# Mutating a nanobody against the copper chaperone CopZ

The target is the copper chaperone CopZ from Enterococcus hirae.

Target sequence: MKQEFSVKGMSCNHCVARIEEAVGRISGVKKVKVQLKKEKAVVKFDEANVQATEICQAINELGYQAEVI

Starting nanobody, numbered sequentially along its chain: AVQLQASGGGFVQPGGSLRLSCAASGFRFSYYTIGWFRQAPGKEREFVSAIDGYSGTTYYADSVKGRFTISRDNSKNTVYLQMNSLRAEDTATYYCAATLALRPDREEYYDYWGQGTQVTVSS

Modelled complex:
Amino acid sequence: MKQEFSVKGMSCNHCVARIEEAVGRISGVKKVKVQLKKEKAVVKFDEANVQATEICQAINELGYQAEVI
Amino acid sequence: AVQLQASGGGFVQPGGSLRLSCAASGFRFSYYTIGWFRQAPGKEREFVSAIDGYSGTTYYADSVKGRFTISRDNSKNTVYLQMNSLRAEDTATYYCAATLALRPDREEYYDYWGQGTQVTVSS
């Protein structure tokens, strides 16, 4: 499954690296791409192992403001 | 496997100094903030200091500010905590931990934890 997330609060490229690292280590996540200027994350994941809301919460727990779009 | 190994604890008299080390492996060290927490027997674990991996920004609890200095060496994947002017109240087990979160003083956001090293400050 492929899902896009709105991500607010990213200020620079190290925010991208941290979000990609945090989301990428979630079991069931296959691929993550964070787009700083578009304020988005695009995530491929296995619905059997992880839900979009769990990915969204992982980003929020880092201190950003993420929503499913 | 992720490992964080704290070392450098010991016995010291009040006013003395110790340097703690936290050696890390198994993750992208420069991405993570490394924090030190401490816990005295019968007390809750409390934040001591942290250093950001990317910016190098340092954070200190008010109780240690001016006495402790945190630094990192990315070539050795190691964080150091230089503890000067030690007091009896600094007696605790000191733990290092790693987080990607923006709030480095919140222990609930730390994903990886080392075993502790004991610091005892006594006359």

All structures and binding effects here are calculated, and only experiments could confirm them.

## D to Q at position 52, D to E at position 111

In the starting nanobody, D52 of CDR2 forms a salt bridge with target R18, and D111 of CDR3 forms one with target R25. The first becomes neutral glutamine and the second the longer glutamate. Predicted affinity falls. The binder cannot be placed reliably, so its new contacts are unknown. Losing the charge opposite R18 is a plausible cause, as is a poorer fit beside R25.

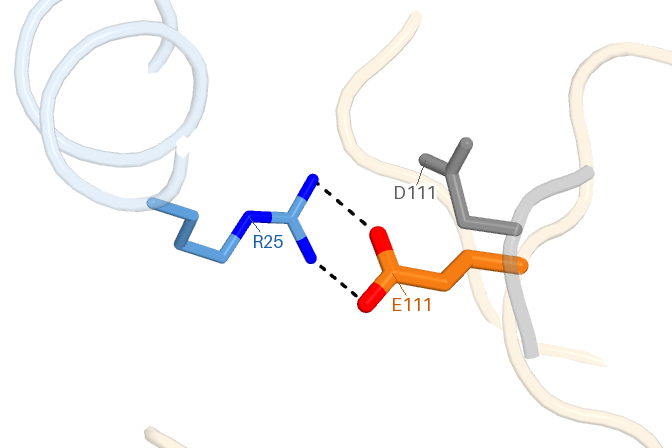
D to E at position 111 is shown with target R25, the old side chain in gray, the new one in orange and the target in blue. These views use one predicted model apiece and draw its polar contacts as dashes; a bond that most other predictions lack is treated as absent in the text.

## Y to F at position 31, D to Y at position 111

Binder Y31 in CDR1, which rests against target A17 and E21 and has a backbone hydrogen bond with R18, loses its hydroxyl. D111, the partner of target R25, becomes tyrosine. The calculation disfavors the pair relative to the starting design. No dependable binding arrangement emerges, so a cost from removing the R25 salt bridge is only a conjecture.

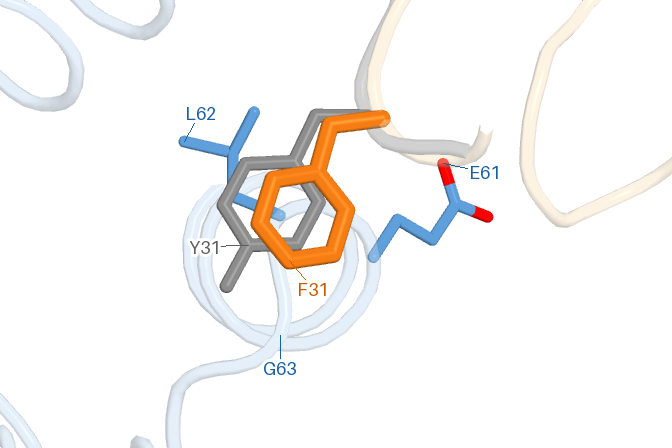
Y to F at position 31 appears with target E61, L62 and G63, the old binder overlaid on the new pose.

## Y to F at position 54, Y to L at position 109

Binder Y54 in CDR2 lies against target H14 and becomes phenylalanine. Y109 in CDR3, which only grazes target E61, becomes leucine. These mutations are expected to enhance affinity, and the design becomes the current lead. F54 keeps H14 and also reaches target R18, while L109 stays at the fringe of E61. A less polar ring may sit better along the arginine side chain, although the two mutations cannot be credited separately.

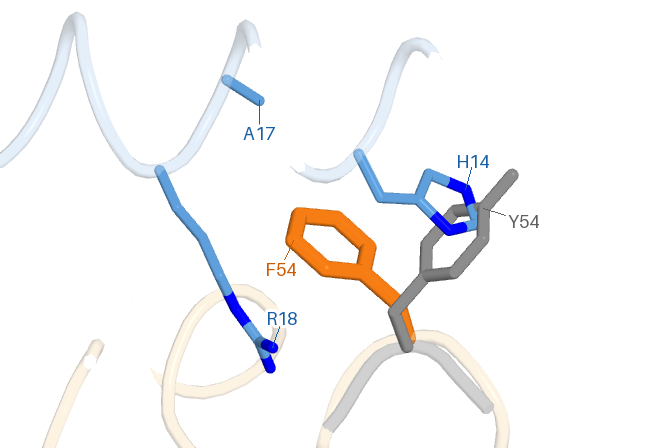
Y to F at position 54 is drawn with target H14, A17 and R18.

## D to R at position 52, L to M at position 102

Arginine replaces binder D52, the partner of target R18. Methionine replaces L102 in CDR3, which lies against target G63 and Y64 and shares a backbone-to-backbone hydrogen bond with L62. Predicted affinity falls sharply, and the binder's position becomes uncertain. A positive charge facing R18 probably turns attraction into repulsion, and flexible methionine may fit the target loop less well than branched leucine.

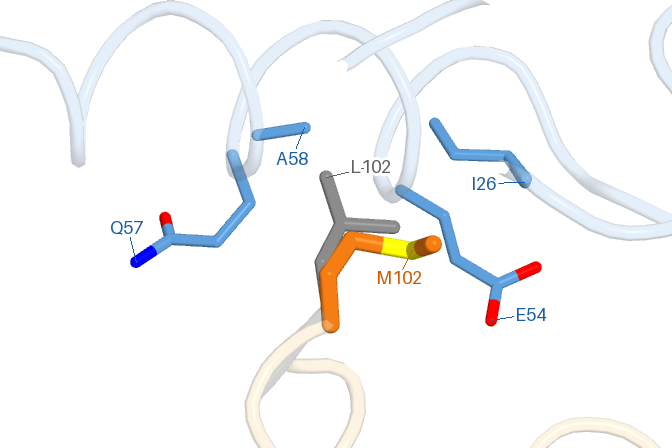
L to M at position 102 appears with target I26, E54, Q57 and A58, the old binder overlaid on the new pose.

## I to M at position 34, D to T at position 111

Binder I34 in CDR1, which has no lasting target contact, becomes methionine. D111 exchanges the carboxylate facing target R25 for threonine's hydroxyl and methyl groups. The design is slightly favored by the calculation, and both mutations enter the current lead. T111 touches R25 and hydrogen bonds to it, binder Y112 loses its hydrogen bond to R25, and M34 stays off the interface. A neutral polar group apparently can stand in for this salt bridge, but the small gain could come from either site.

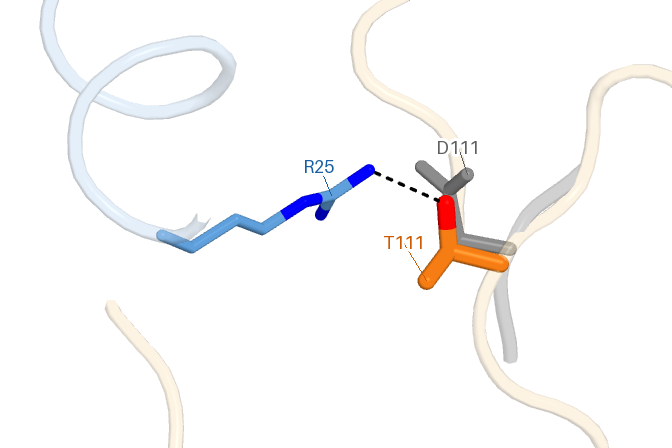
D to T at position 111 is shown with target R25.

## R to I at position 103, D to T at position 105

Two charged CDR3 residues, R103 and D105, become isoleucine and threonine. Neither touches the target consistently in the current lead. Predicted affinity is essentially unchanged, and the mutations are not kept. The new side chains also stay clear of CopZ, though binder L109 settles against target E61. Taken together, these two charges seem dispensable.

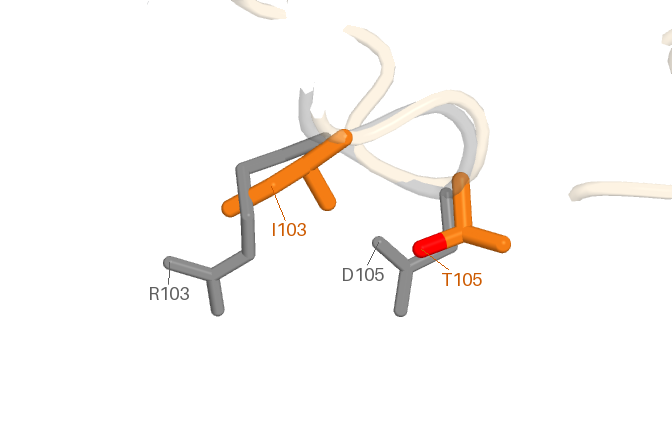
R to I at position 103 and D to T at position 105 are shown, with no target residue near enough to draw.

## S to D at position 55, R to I at position 103

Binder S55 in CDR2 becomes aspartate and R103 becomes isoleucine, making the nanobody more negative at sites without steady target contact. The combination is expected to reduce affinity. Neither new residue engages CopZ, while hydrogen bonds appear from binder T33 to target R18 and from binder Y112 to target R25. These contacts do not account for the decline.

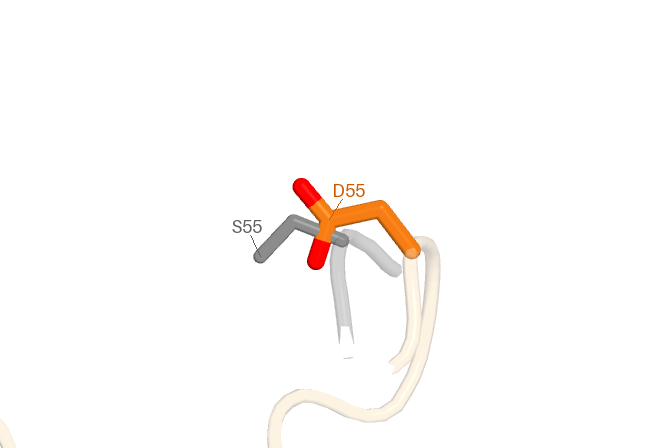
S to D at position 55 is shown, with no target residue close enough to include.

## D to E at position 52, L to A at position 102

Binder D52, paired with target R18, keeps its charge but grows by one methylene group. Binder L102, which covers target G63 and Y64, shrinks to alanine. The calculation strongly disfavors this design and yields no trustworthy complex. Alanine probably leaves much of the target loop uncovered, and glutamate may carry its carboxylate past the best position for R18.

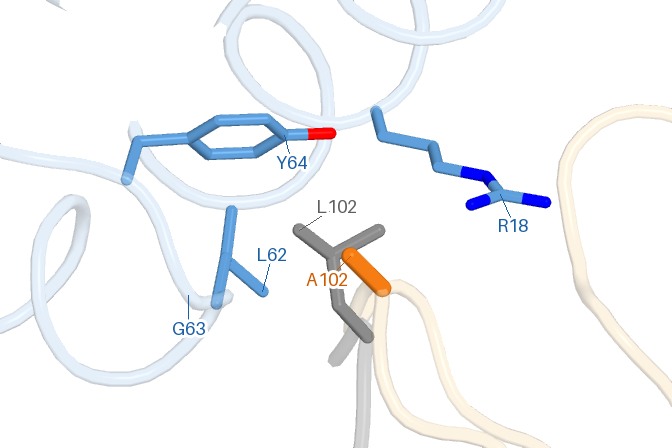
L to A at position 102 is drawn with target R18, L62, G63 and Y64.

## Y to F at position 31, T to Y at position 111

Binder Y31, beside target A17 and E21, becomes phenylalanine, and T111, hydrogen bonded to target R25, becomes tyrosine. The calculation shows no clear preference, so the current lead stands. F31 preserves the old contacts, and Y111 lies across target A22 and R25. Binder Y32, L109 and Y112 gain contacts with target E21, E61 and R25, respectively, perhaps offsetting threonine's lost bond. F31 with Y111 is disfavored in the starting design, so the surrounding sequence appears to matter.

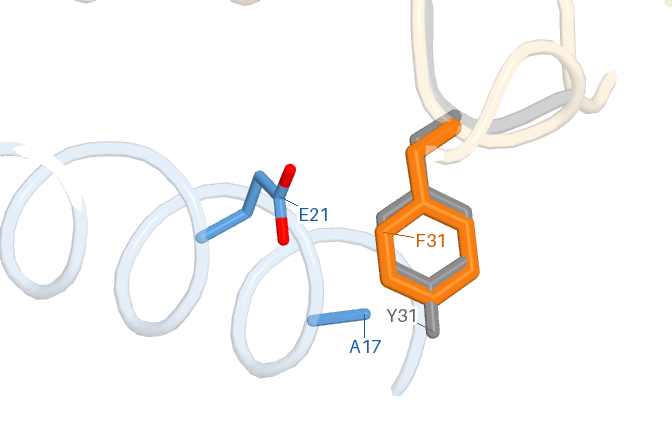
Y to F at position 31 is shown with target A17 and E21.

## M to I at position 34, T to A at position 111

Binder M34, away from the interface, returns to isoleucine, and T111, which touches and hydrogen bonds to target R25, becomes alanine. Predicted affinity falls. A111 hardly reaches R25, although binder Y32, T33 and F54 gain contacts with target E21, R18 and A17, respectively. Alanine may be too small to engage the arginine, but the reversion at position 34 could also contribute.

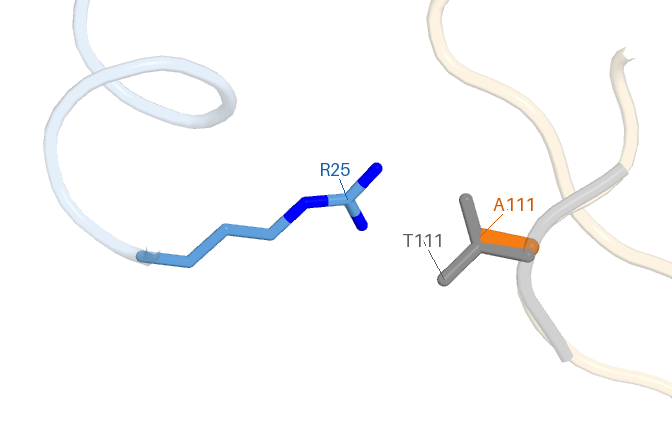
T to A at position 111 appears with target R25.

## R to Y at position 28, Y to F at position 31

Binder R28 in CDR1, which forms a salt bridge with target E21, becomes tyrosine. Y31, against target A17 and E21, becomes phenylalanine. The design is disfavored by the calculation. Y28 touches E21 without pairing with its charge, F31 retains the old contacts, and binder Y112 takes over target R25 from T111. The missing salt bridge is the likeliest cost, and a new hydrogen bond from binder Y32 to E21 apparently does not repay it.

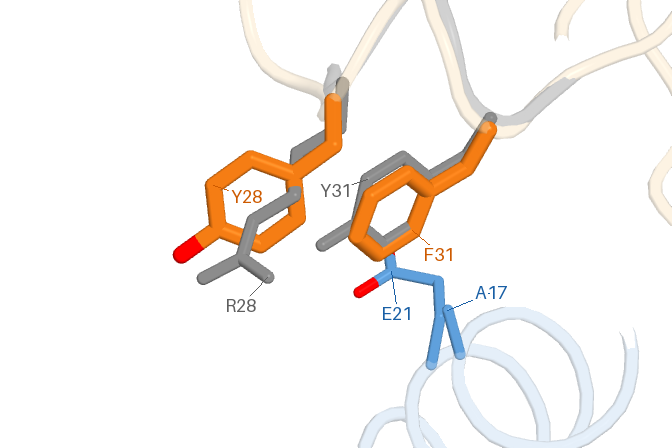
R to Y at position 28 and Y to F at position 31 are drawn with target A17 and E21.

## Y to F at position 31, L to A at position 102

Phenylalanine replaces binder Y31 next to target A17 and E21, and alanine replaces binder L102 next to target G63 and Y64. Together they are expected to reduce affinity greatly, and the binding geometry is unresolved. Because F31 keeps its contacts in other designs, and both designs with A102 fare very poorly, suspicion falls on the loss of leucine's nonpolar bulk.

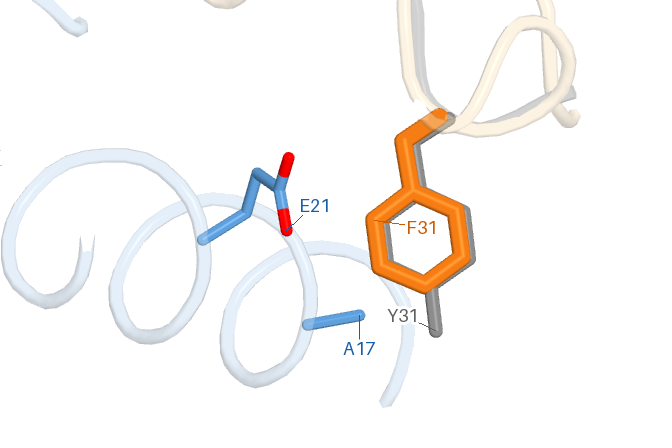
Y to F at position 31 appears beside target A17 and E21.

## S to D at position 55, P to V at position 104

Binder S55 becomes aspartate and P104 in CDR3 becomes valine, at two sites with no persistent target contact. Predicted affinity rises, and this design becomes the current lead. Both new residues remain off the interface, and binder Y32 gains a hydrogen bond to target E21, so direct contacts at the mutated sites offer no explanation. Removing proline's backbone constraint may let CDR3 settle differently. D55 is disfavored alongside I103, but neither mutation here is tested alone.

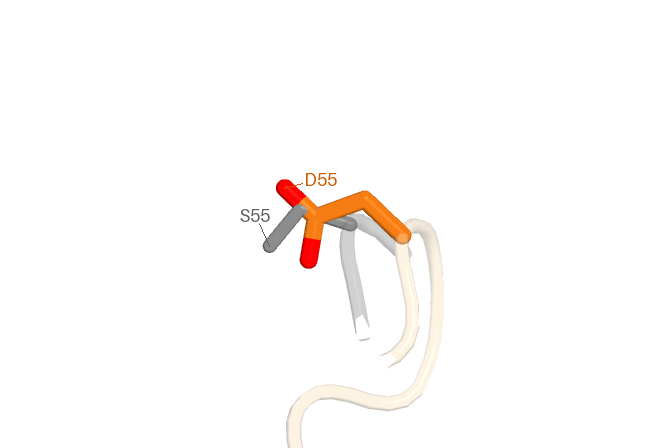
S to D at position 55 is shown, with no target residue within drawing range.

## A to V at position 101, L to S at position 102

Binder A101, which rests on target L62, grows to valine, while L102, against target G63 and Y64, becomes serine. The calculation heavily disfavors the pair and cannot settle on a bound arrangement. Valine may crowd L62, and small, polar serine is probably a poor substitute for leucine beside the Y64 ring.

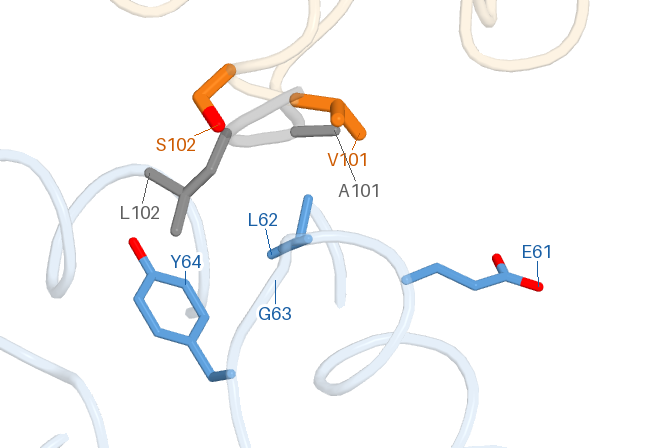
A to V at position 101 and L to S at position 102 are shown with target E61, L62, G63 and Y64.

## F to D at position 54, L to K at position 102

Two nonpolar binder residues acquire charges: F54, against target H14 and R18, becomes aspartate, and L102, on the target's L62 to Y64 stretch, becomes lysine. Predicted affinity drops steeply. D54 touches only H14. K102 keeps leucine's contacts and adds a hydrogen bond to the backbone of target G9. Elsewhere, binder Y31 loses target A17 and binder Y32 loses target E21, while binder T33 and Y112 gain hydrogen bonds. Lost aromatic contact and the cost of partly burying charges probably outweigh the added bonds.

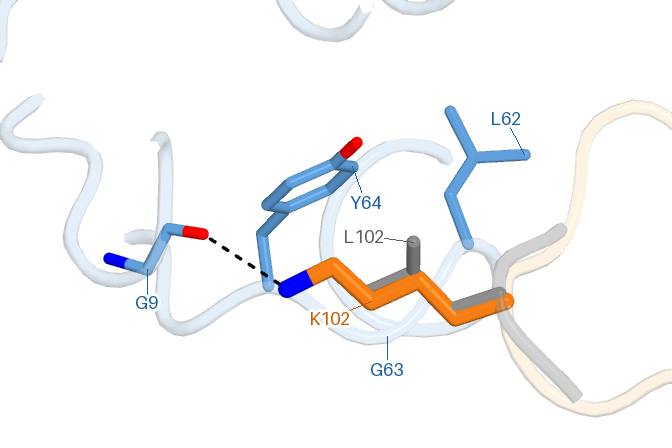
L to K at position 102 is drawn with target G9, L62, G63 and Y64.

## L to I at position 102, T to D at position 111

Binder L102, against target G63 and Y64, becomes its isomer isoleucine, and T111, hydrogen bonded to target R25, reverts to aspartate. Expected affinity holds about level, and the current lead is retained. I102 preserves leucine's contacts, including the backbone bond with target L62, and D111 restores the R25 salt bridge. Binder T33 and Y112 gain hydrogen bonds as Y32 loses one. A branched nonpolar residue of leucine's size appears acceptable at position 102.

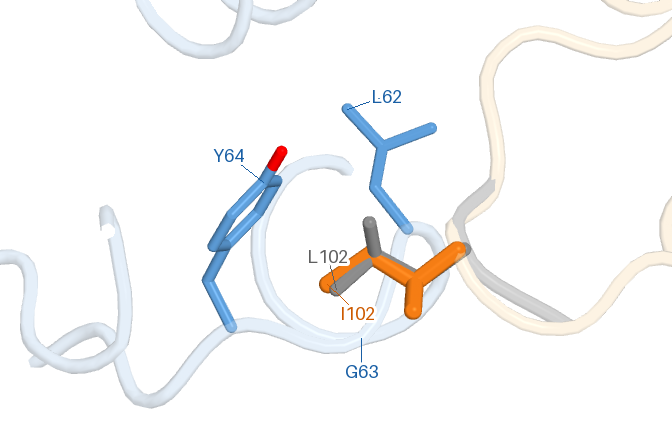
L to I at position 102 is shown with target L62, G63 and Y64.

## R to D at position 28, L to I at position 102

Aspartate replaces binder R28, the salt bridge partner of target E21, and isoleucine replaces binder L102 beside target G63 and Y64. A large fall in predicted affinity follows, with no reliable placement of the binder. Since I102 is tolerated in the preceding design, repulsion between D28 and E21 is the more likely cause.

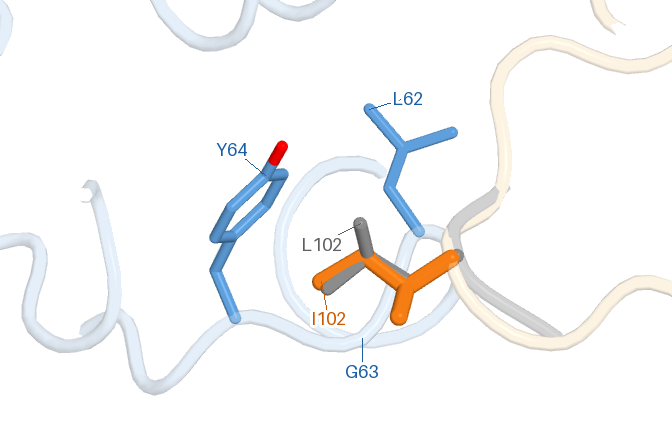
L to I at position 102 appears next to target L62, G63 and Y64.

## The final design and what CopZ favors

The best design overall is the one that adds D55 and V104 to the earlier F54, L109, M34 and T111. The calculation strongly favors it over the starting nanobody, with moderate confidence in its interface.

Final sequence: AVQLQASGGGFVQPGGSLRLSCAASGFRFSYYTMGWFRQAPGKEREFVSAIDGFDGTTYYADSVKGRFTISRDNSKNTVYLQMNSLRAEDTATYYCAATLALRVDREELYTYWGQGTQVTVSS

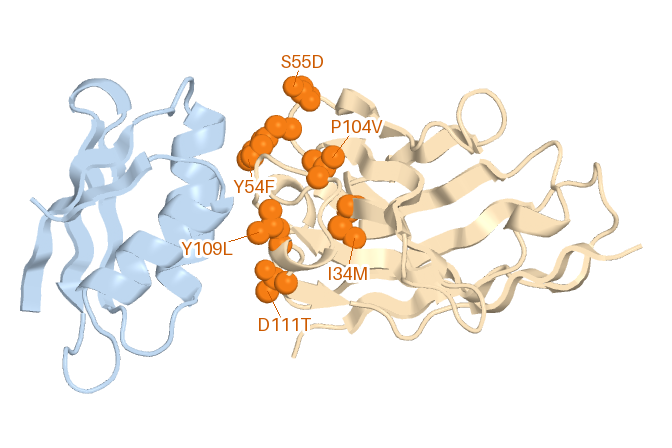
The whole final complex is shown with the target in pale blue, the binder in pale orange and the side chains that differ from the start as orange spheres.

The predictions favor a binder that complements the charges along the target helix, with arginine at position 28 opposite target E21 and aspartate at position 52 opposite target R18. Around these salt bridges, binder Y31, Y32, F54 and L100 cover the helix surface from H14 to A22 with aromatic and aliphatic side chains. Position 111 is more permissive: threonine, aspartate and tyrosine can each engage target R25, whereas alanine scarcely does.

At the target's L62 to Y64 stretch, the favored designs keep a small alanine at binder position 101 and leucine at 102, with isoleucine a plausible alternative. Mutations outside the contact surface are also worth exploring, though their effects seem to depend on context. Because all the mutations come in pairs, these preferences remain inferences. The predictions argue against removing or reversing the charges at positions 28 and 52, replacing the ring at 54 with an acid, and placing a small, polar, charged or unbranched side chain at 102.